# Mutational analysis of a minibinder against ribosomal protein eS17

The target was small ribosomal subunit protein eS17 from an unclassified member of Candidatus Micrarchaeota.

Target sequence: MGRVKGTHLKRMAKQLVKGHSSSFTEDFDKNKRKIDELKIVGESKTERNKLAGAVTSLKRTAKRVREAREKESA

Starting minibinder: SDFFDEVGEELKENFRRMSSENEVKRYARRVFEDDKDDSNLMVSLIEKYFKNGMSEDEADKAAEEFSDFDEDIARPFLHALIEVFNAR

Folding the sequences together gives this model.
């Protein structure tokens, strides 16, 4: 797993959504490409994919915060 | 001032429209639906809050028990819960 790198991965994902919130979406492939553009994790595809997954998960959960409210209201 | 602040404000707005523990628990299951263990954990924390209350320090510690990905949503969730329902 990413146990050895979990703390750094978690911190990086938080910094990305805080600093580049509008650049990231709920789409894993788009987020993966954006992370590549930012040159954050060097050459490691595994770390890039894990970071993209973390960012994507945060964005999807935040979307559910809004969508679950909308379903409740309807 | 950022992504997590916006999530927190949305959560508070949603909680202000809820009147019962059951409404909050159903909402939590939908928000955390991608991770069954985290969904169940949040439900149990909501039950604890309505039974015994919860401090912000306890909320921060409890949020650390979530998966790495859900912790950053669980934290504002618990803080919003405390803020909105303590005012009642």
């Amino acid at each position: 797993m990413g146990r050895v790198k979990g703390t750094h991965l978690k911190r990086m994902a938080k910094q990305l959504v805080k600093g580049h919130s509008s650049s990231f979406t709920e789409d894993f492939d788009k987020n993966k490409r954006k992370i590549d553009e930012l040159k954050i994790v060097g050459e490691s595809k595994t770390e890039r994919n894990k970071l993209a997954g973390a960012v994507t998960s945060l964005k999807r959960t935040a979307k559910r915060v809004r969508e679950a409210r909308e379903k409740e209201s309807a | 001032s950022d992504f997590f602040d916006e999530v927190g404000e949305e959560l508070k707005e949603n909680f202000r429209r809820m009147s019962s523990e059951n409404e909050v628990k159903r909402y939590a299951r939908r928000v955390f639906e991608d991770d069954k263990d985290d969904s169940n954990l949040m439900v149990s924390l909501i039950e604890k809050y309505f039974k015994n209350g919860m401090s912000e320090d306890e909320a921060d510690k409890a949020a650390e028990e979530f998966s790495d990905f859900d912790e950053d949503i669980a934290r504002p969730f618990l803080h919003a819960l405390i803020e909105v329902f303590n005012a009642r």

All structures and effects on binding reported here were predicted by computation, and none was measured experimentally.

## Candidate 1: F3Y, V7I and D34F

In the binder's first helix, Phe3 rested against the target's Val17, Leu58 and Ala62, and Val7 grazed Ala62 and Val65. The loop residue Asp34 formed a salt bridge with the target's Arg64. The candidate ranked worse than the starting design, which remained the incumbent, and could not be placed reliably. A hydroxyl in a nonpolar patch, crowding at position 7 or the lost charge pair could each have contributed.

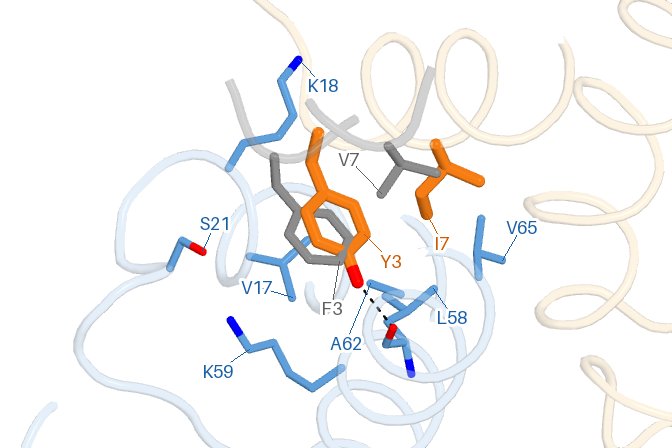
F3Y and V7I near the target's Val17, Leu58, Ala62 and Val65, with old side chains in gray, new ones in orange and target residues in blue. Here and below, any dashes link polar atoms that lie close in one sampled model; the text goes by what most predictions agree on, which may be fewer bonds.

## Candidate 2: D2E, F3Y and V31S

F3Y was next combined with mutations at Asp2, which lay against the target's Lys18, and Val31, which met the target's Val65 from helix 2. This combination scored far below the incumbent, with no dependable binding geometry. Since D2E conserved the charge, added polarity at the two hydrophobic positions seemed the likelier cause.

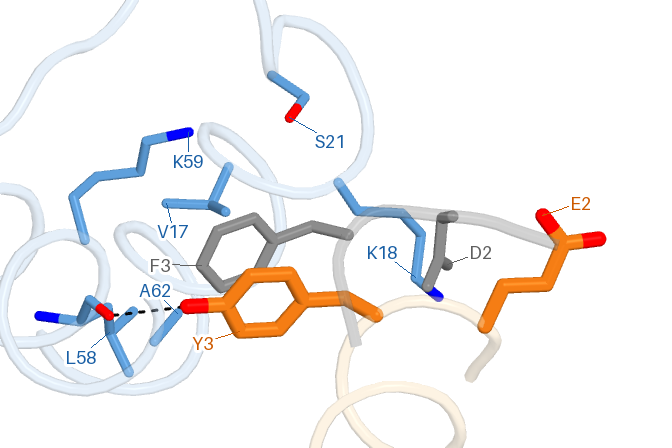
F3Y and D2E beside the target's Val17, Lys18, Leu58 and Ala62.

## Candidate 3: E10V, L11N and E33R

Binder Glu10 only brushed the target's Val65 and Arg66, whereas Leu11 sat against Val65 and the loop residue Glu33 paired with Arg64. The mutations were predicted to impair binding severely, and the binder's position became uncertain. Asparagine probably suited Val65 poorly, and Arg33 would have set one positive charge against another.

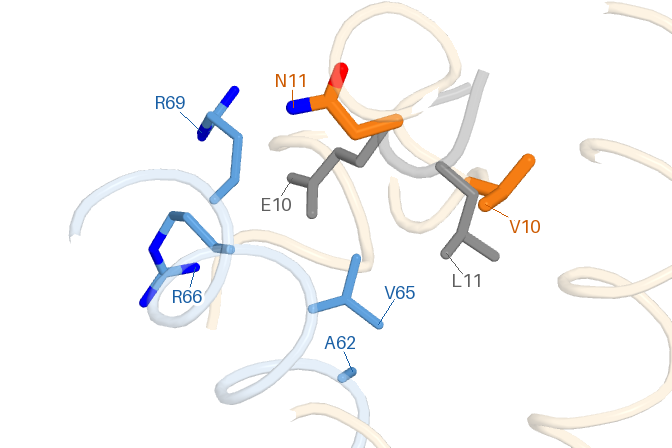
E10V and L11N, overlaid on the earlier design's pose, near the target's Val65, Arg66 and Arg69.

## Candidate 4: L11V, Y27A and E71T

Three binder side chains were shortened. Leu11 had contacted the target's Val65, Tyr27 had hydrogen-bonded to the Val65 backbone and leaned on Ala68, and Glu71 in helix 5 had formed a salt bridge with Lys10. The set was predicted to be neutral, and the incumbent was kept. Val11 still reached Val65, but Ala27 lost contact and Thr71 merely skimmed Lys10. The Tyr27 hydrogen bond and the Glu71 salt bridge thus appeared dispensable in this setting.

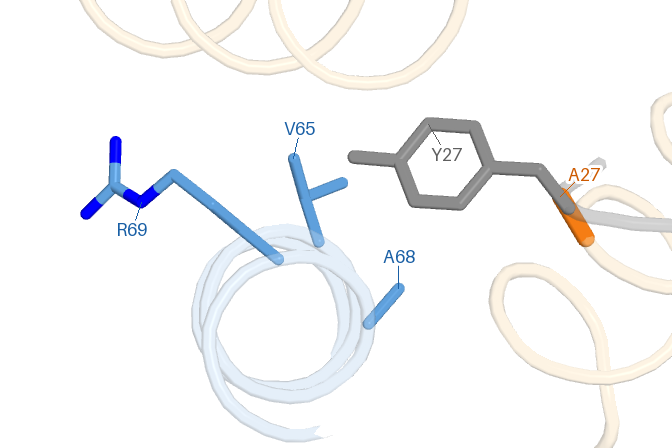
Y27A facing the target's Val65, Ala68 and Arg69.

## Candidate 5: N14Y, D34Y and D68Y

Tyrosine replaced binder Asn14, which hydrogen-bonded to the target's Val65 backbone and touched Arg69; Asp34, the partner of Arg64; and Asp68, which lay at the fringe of Gly6 and Lys10. The candidate ranked lower than the incumbent.

Tyr68 gained backbone hydrogen bonds to the target's Gly6 and Lys10, Tyr14 bonded to Glu72 instead of Val65, and Tyr34 touched Arg64 without a charge pair. Elsewhere, binder Glu33 and Asp70 gained salt bridges, but Val31 lost its packing with the target's Val65, as did Asp72 with Lys14. The new contacts apparently did not compensate for those displaced.

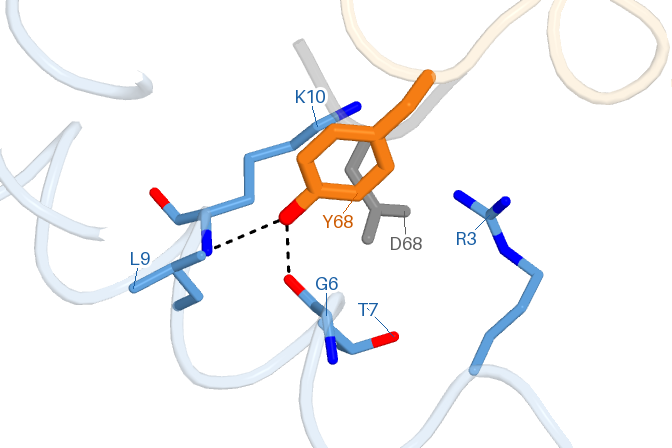
D68Y alongside the target's Gly6, Thr7 and Lys10.

## Candidate 6: Y27R, V31N and D34S

Binder Tyr27 and Val31 both engaged the target's Val65, while Asp34 paired with Arg64. Their joint replacement was predicted to be strongly deleterious and left the complex poorly defined. As in candidate 2, a polar residue at position 31 may have been unable to cover Val65. The binder also gained a positive charge and lost a negative one beside a basic helix.

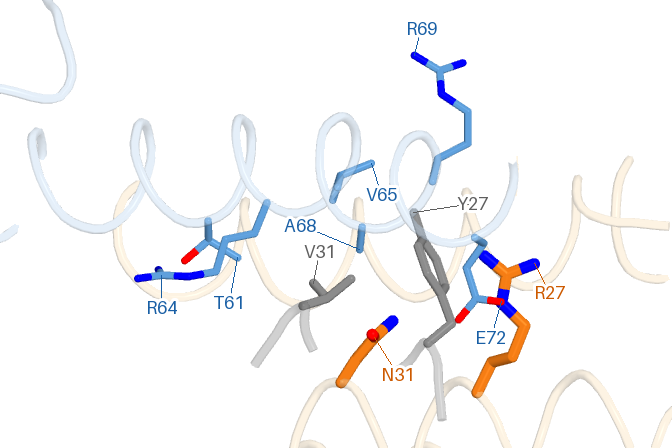
V31N and Y27R, superimposed on the earlier design's pose, near the target's Arg64, Val65, Ala68 and Arg69.

## Candidate 7: R17K, E33R and F69D

Binder Arg17 lay close to the like-charged Arg69 of the target, Glu33 paired with Arg64, and Phe69 in helix 5 covered Gly53, Ala54 and Ser57. The candidate scored below the incumbent and had no trustworthy pose. Lysine preserved the charge at position 17, so suspicion fell on the charge reversal at 33 and the loss of an aromatic ring over small target residues.

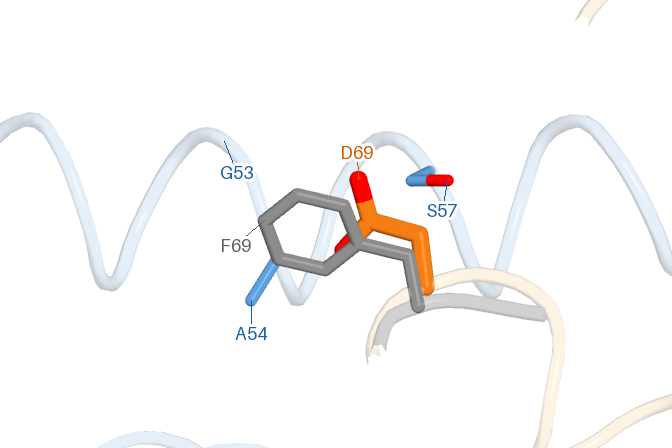
F69D, laid over the earlier design's pose, opposite the target's Gly53, Ala54 and Ser57.

## Candidate 8: F4V, D72E and I73L

Binder Phe4 nestled among the target's Lys14, Val17, Lys18 and Leu58. In helix 5, Asp72 touched Leu58 and formed a salt bridge with Lys14, and Ile73 met Leu58 and Thr61. The candidate ranked far worse, and its placement was unresolved. Valine was probably too small to replace the ring, although the two conservative mutations could also have disturbed the fit around Leu58.

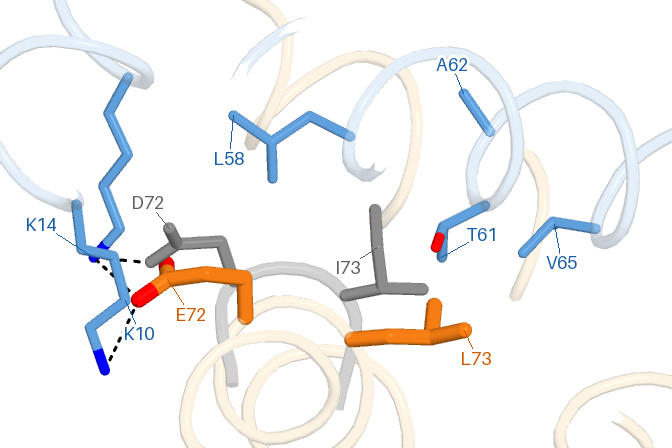
D72E and I73L near the target's Lys14, Leu58 and Thr61.

## Candidate 9: F4E, E71W and D72E

These mutations altered the binder's Phe4, which spanned the target's Lys14 to Lys18 and reached Leu58, together with Glu71 and Asp72, the partners of Lys10 and Lys14. They were predicted to impair binding greatly, and no convincing arrangement emerged. Despite the nearby lysines, glutamate at position 4 would have made a poor neighbour for Val17 and Leu58. The bulk of Trp71 or the added length of Glu72 may also have mattered.

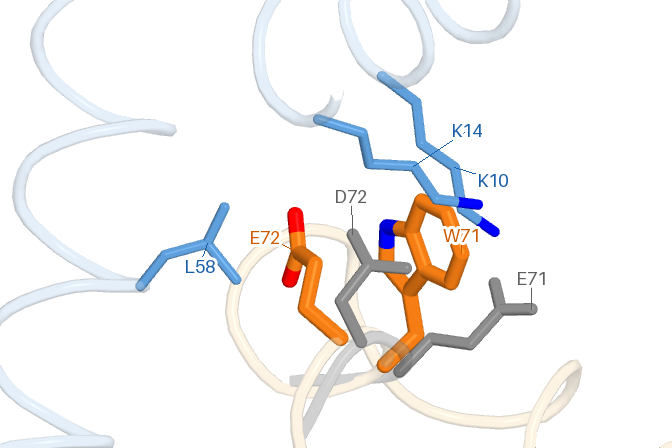
D72E and E71W, overlaid on the earlier design's pose, with the target's Lys10, Lys14 and Leu58.

## Candidate 10: F4A, E33L and F69Y

Binder Phe4, in the target's Val17 and Leu58 patch, was mutated along with Glu33, which paired with Arg64, and Phe69, which lay over Gly53, Ala54 and Ser57. The result scored far below the incumbent and could not be positioned with confidence. Three different replacements of Phe4 had now accompanied large losses, suggesting a need for its ring, though none was tested alone.

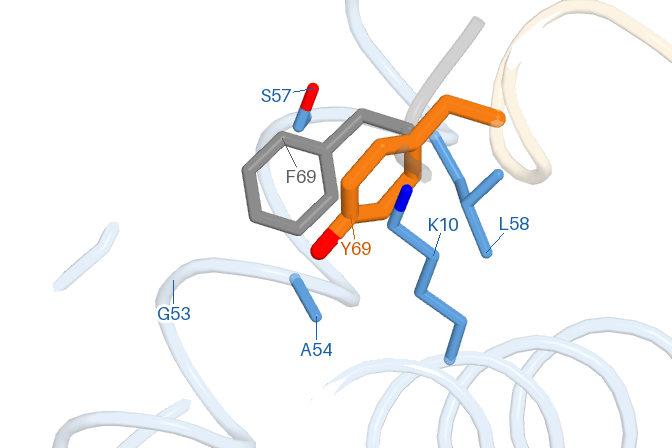
F69Y next to the target's Gly53, Ala54, Ser57 and Leu58.

## Candidate 11: I73E

Binder Ile73 rested against the target's Leu58 and Thr61. Its mutation to glutamate was predicted to be deleterious, leaving the binding mode uncertain. The loss could be assigned to this position alone, and probably reflected the cost of burying a carboxylate against an uncharged surface.

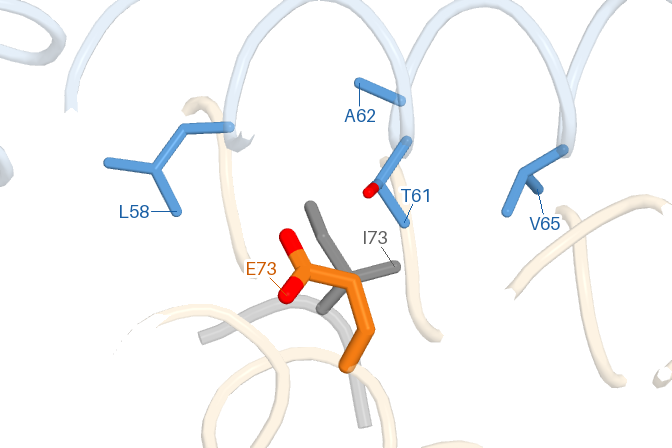
I73E facing the target's Leu58, Thr61 and Ala62.

## Candidate 12: N14D, R30Y and I82V

Binder Asn14 hydrogen-bonded to the target's Val65 backbone. Arg30, in helix 2, touched Ala68 and the like-charged Lys71 while forming a salt bridge with Glu72, and Ile82 had no regular target partner. The candidate ranked worse, without a reliable pose. Aspartate cannot donate a side-chain hydrogen bond as asparagine does, which offered one explanation, but the three effects could not be separated.

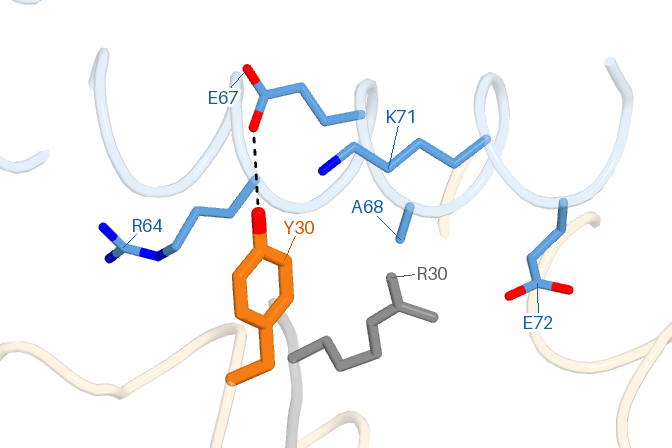
R30Y near the target's Arg64, Glu67, Ala68, Lys71 and Glu72.

## Candidate 13: R30Y

Here the only mutation was at binder Arg30, the neighbour of the target's Ala68, Lys71 and Glu72. It was predicted to improve binding, and the candidate became the incumbent. Tyr30 lay along the target's Arg64, with a backbone hydrogen bond to that residue and another hydrogen bond to Glu67. These contacts, with relief of the repulsion from Lys71, plausibly outweighed the lost salt bridge. The loss in candidate 12 therefore pointed to N14D, I82V or their combination with R30Y.

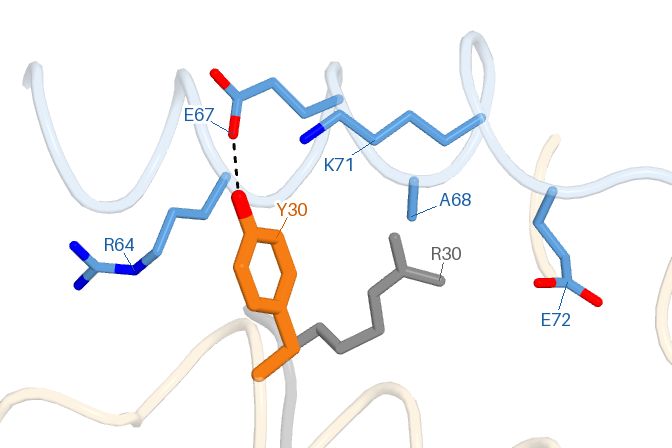
R30Y with the target's Arg64, Glu67 and Lys71.

## Candidate 14: Y30H, E71Y and I73K

In the new incumbent, Tyr30 engaged the target's Arg64 and Glu67, Glu71 paired with Lys10, and Ile73 contacted Leu58 and Thr61. Mutating all three gave a candidate that ranked far lower and lacked a well-defined pose. Lys73 again put a charge at the site where glutamate had been unfavorable, and the shorter His30 may not have reached Glu67.

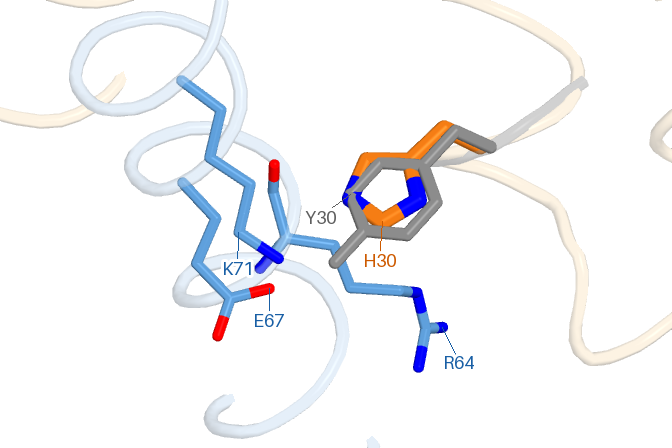
Y30H, superimposed on the earlier design's pose, near the target's Arg64, Glu67 and Lys71.

## Candidate 15: V24A, D70N and A87S

Binder Val24 in helix 2 and Ala87 in helix 5 made no persistent contact with the target, and Asp70 only grazed its Thr61. The candidate scored above the incumbent and replaced it, retaining R30Y. Asn70 stayed marginal and the other two positions remained out of contact, while binder Asp34 gained packing against the target's Arg64. The contacts did little to explain the gain, and no single mutation could be credited.

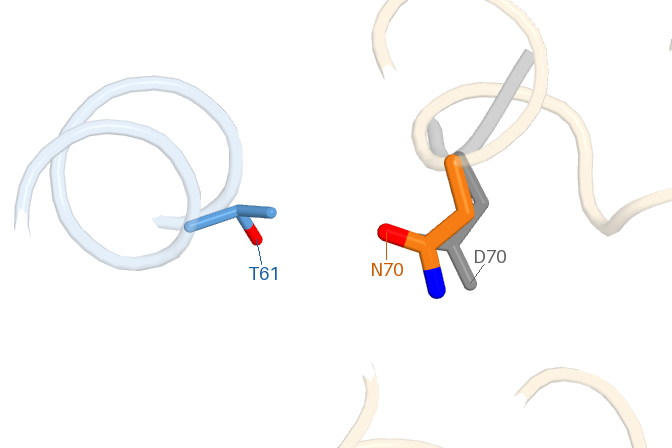
D70N beside the target's Thr61.

## Candidate 16: L11Q, Y27K and N70S

Binder Leu11 contacted the target's Val65, Tyr27 bonded to its backbone and touched Ala68, and Asn70 brushed Thr61. These mutations were predicted to be highly deleterious. Gln11 still met Val65, Lys27 formed a salt bridge with the target's Glu72, and Ser70 lost contact. Binder Glu23 also came near the like-charged Glu72. Because Val11 and Ala27 had been tolerated earlier, polarity at position 11 or positive charge at 27 seemed more likely responsible than the loss of tyrosine itself.

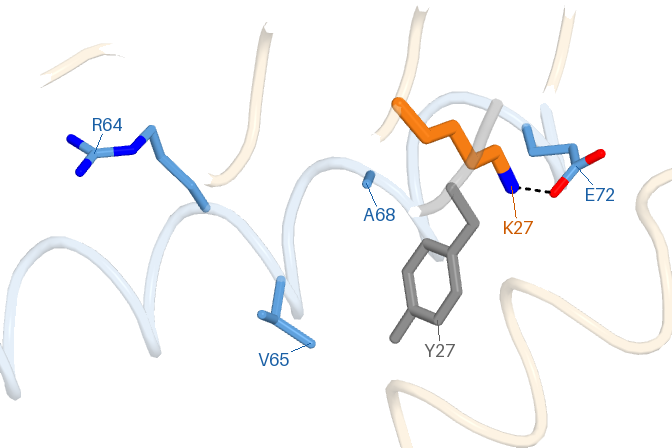
Y27K near the target's Val65, Ala68 and Glu72.

## Candidate 17: G8A, I46V and P76L

Binder Gly8, Ile46 and Pro76 lay in helices 1, 3 and 5, respectively, and none touched the target consistently. The mutations were predicted to be beneficial and were carried forward. The new residues also stayed out of contact, and binder Asp2 lost a salt bridge with the target's Lys18, so the interface did not account for the gain. Replacing glycine and proline may have stabilized the helices that present Phe4 and Ile73.

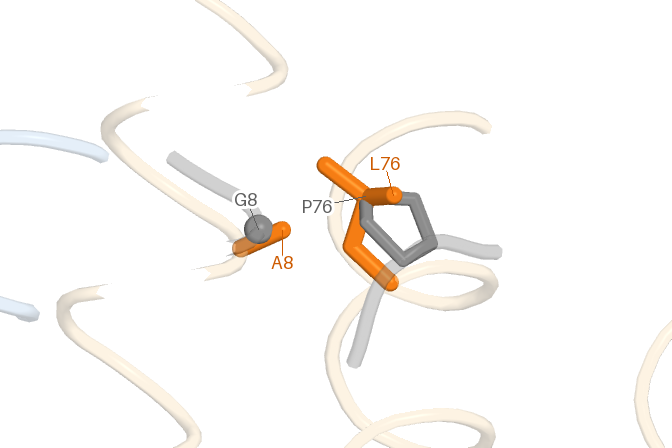
G8A and P76L, with no target residue close enough to be drawn.

## The final design and the preferences of the target

Candidate 17 was the best design overall. It carried G8A, V24A, R30Y, I46V, D70N, P76L and A87S, ranked far better than the starting design, and had a confidently predicted interface.

Final minibinder: SDFFDEVAEELKENFRRMSSENEAKRYARYVFEDDKDDSNLMVSLVEKYFKNGMSEDEADKAAEEFSDFNEDIARLFLHALIEVFNSR

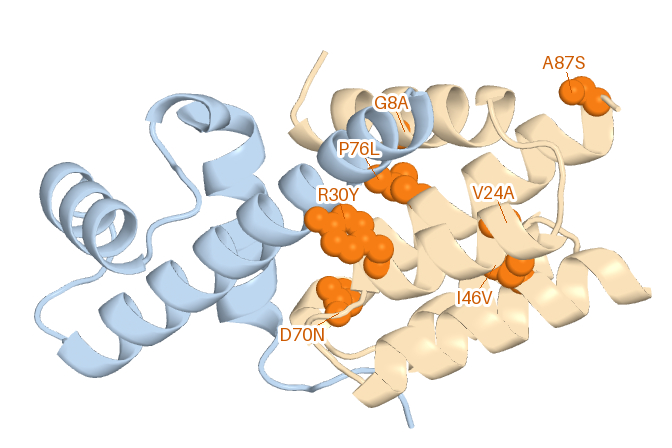
The final complex, with the target in pale blue, the binder in pale orange and side chains that differ from the start as orange spheres.

The predictions favored hydrophobic cover over two regions of the target. Binder Phe3, Phe4 and Ile73 covered the surface formed by Val17, Leu58, Thr61 and Ala62, with Phe69 nearby on Ala54. Binder Leu11 and Val31 flanked the target's Val65, and valine was also tolerated at position 11. Asn14 and Tyr27 bonded to the Val65 backbone, although the tyrosine appeared dispensable.

Around these regions, the basic target was best matched by acidic binder residues: Asp34 for Arg64, Asp72 for Lys10 and Lys14, and, less critically, Glu71 for Lys10. At position 30, tyrosine engaging the target's Arg64 and Glu67 was preferred to arginine. Further gains came with mutations largely outside the interface, including the removal of glycine and proline from helices.

The predictions argued against charge at binder position 73, polar residues at 11 and 31, a hydroxyl on Phe3, loss of the Phe4 ring, and positive charge at 27 or 33. Of these liabilities, only glutamate at 73 was tested in isolation; the rest were inferred from combined mutations.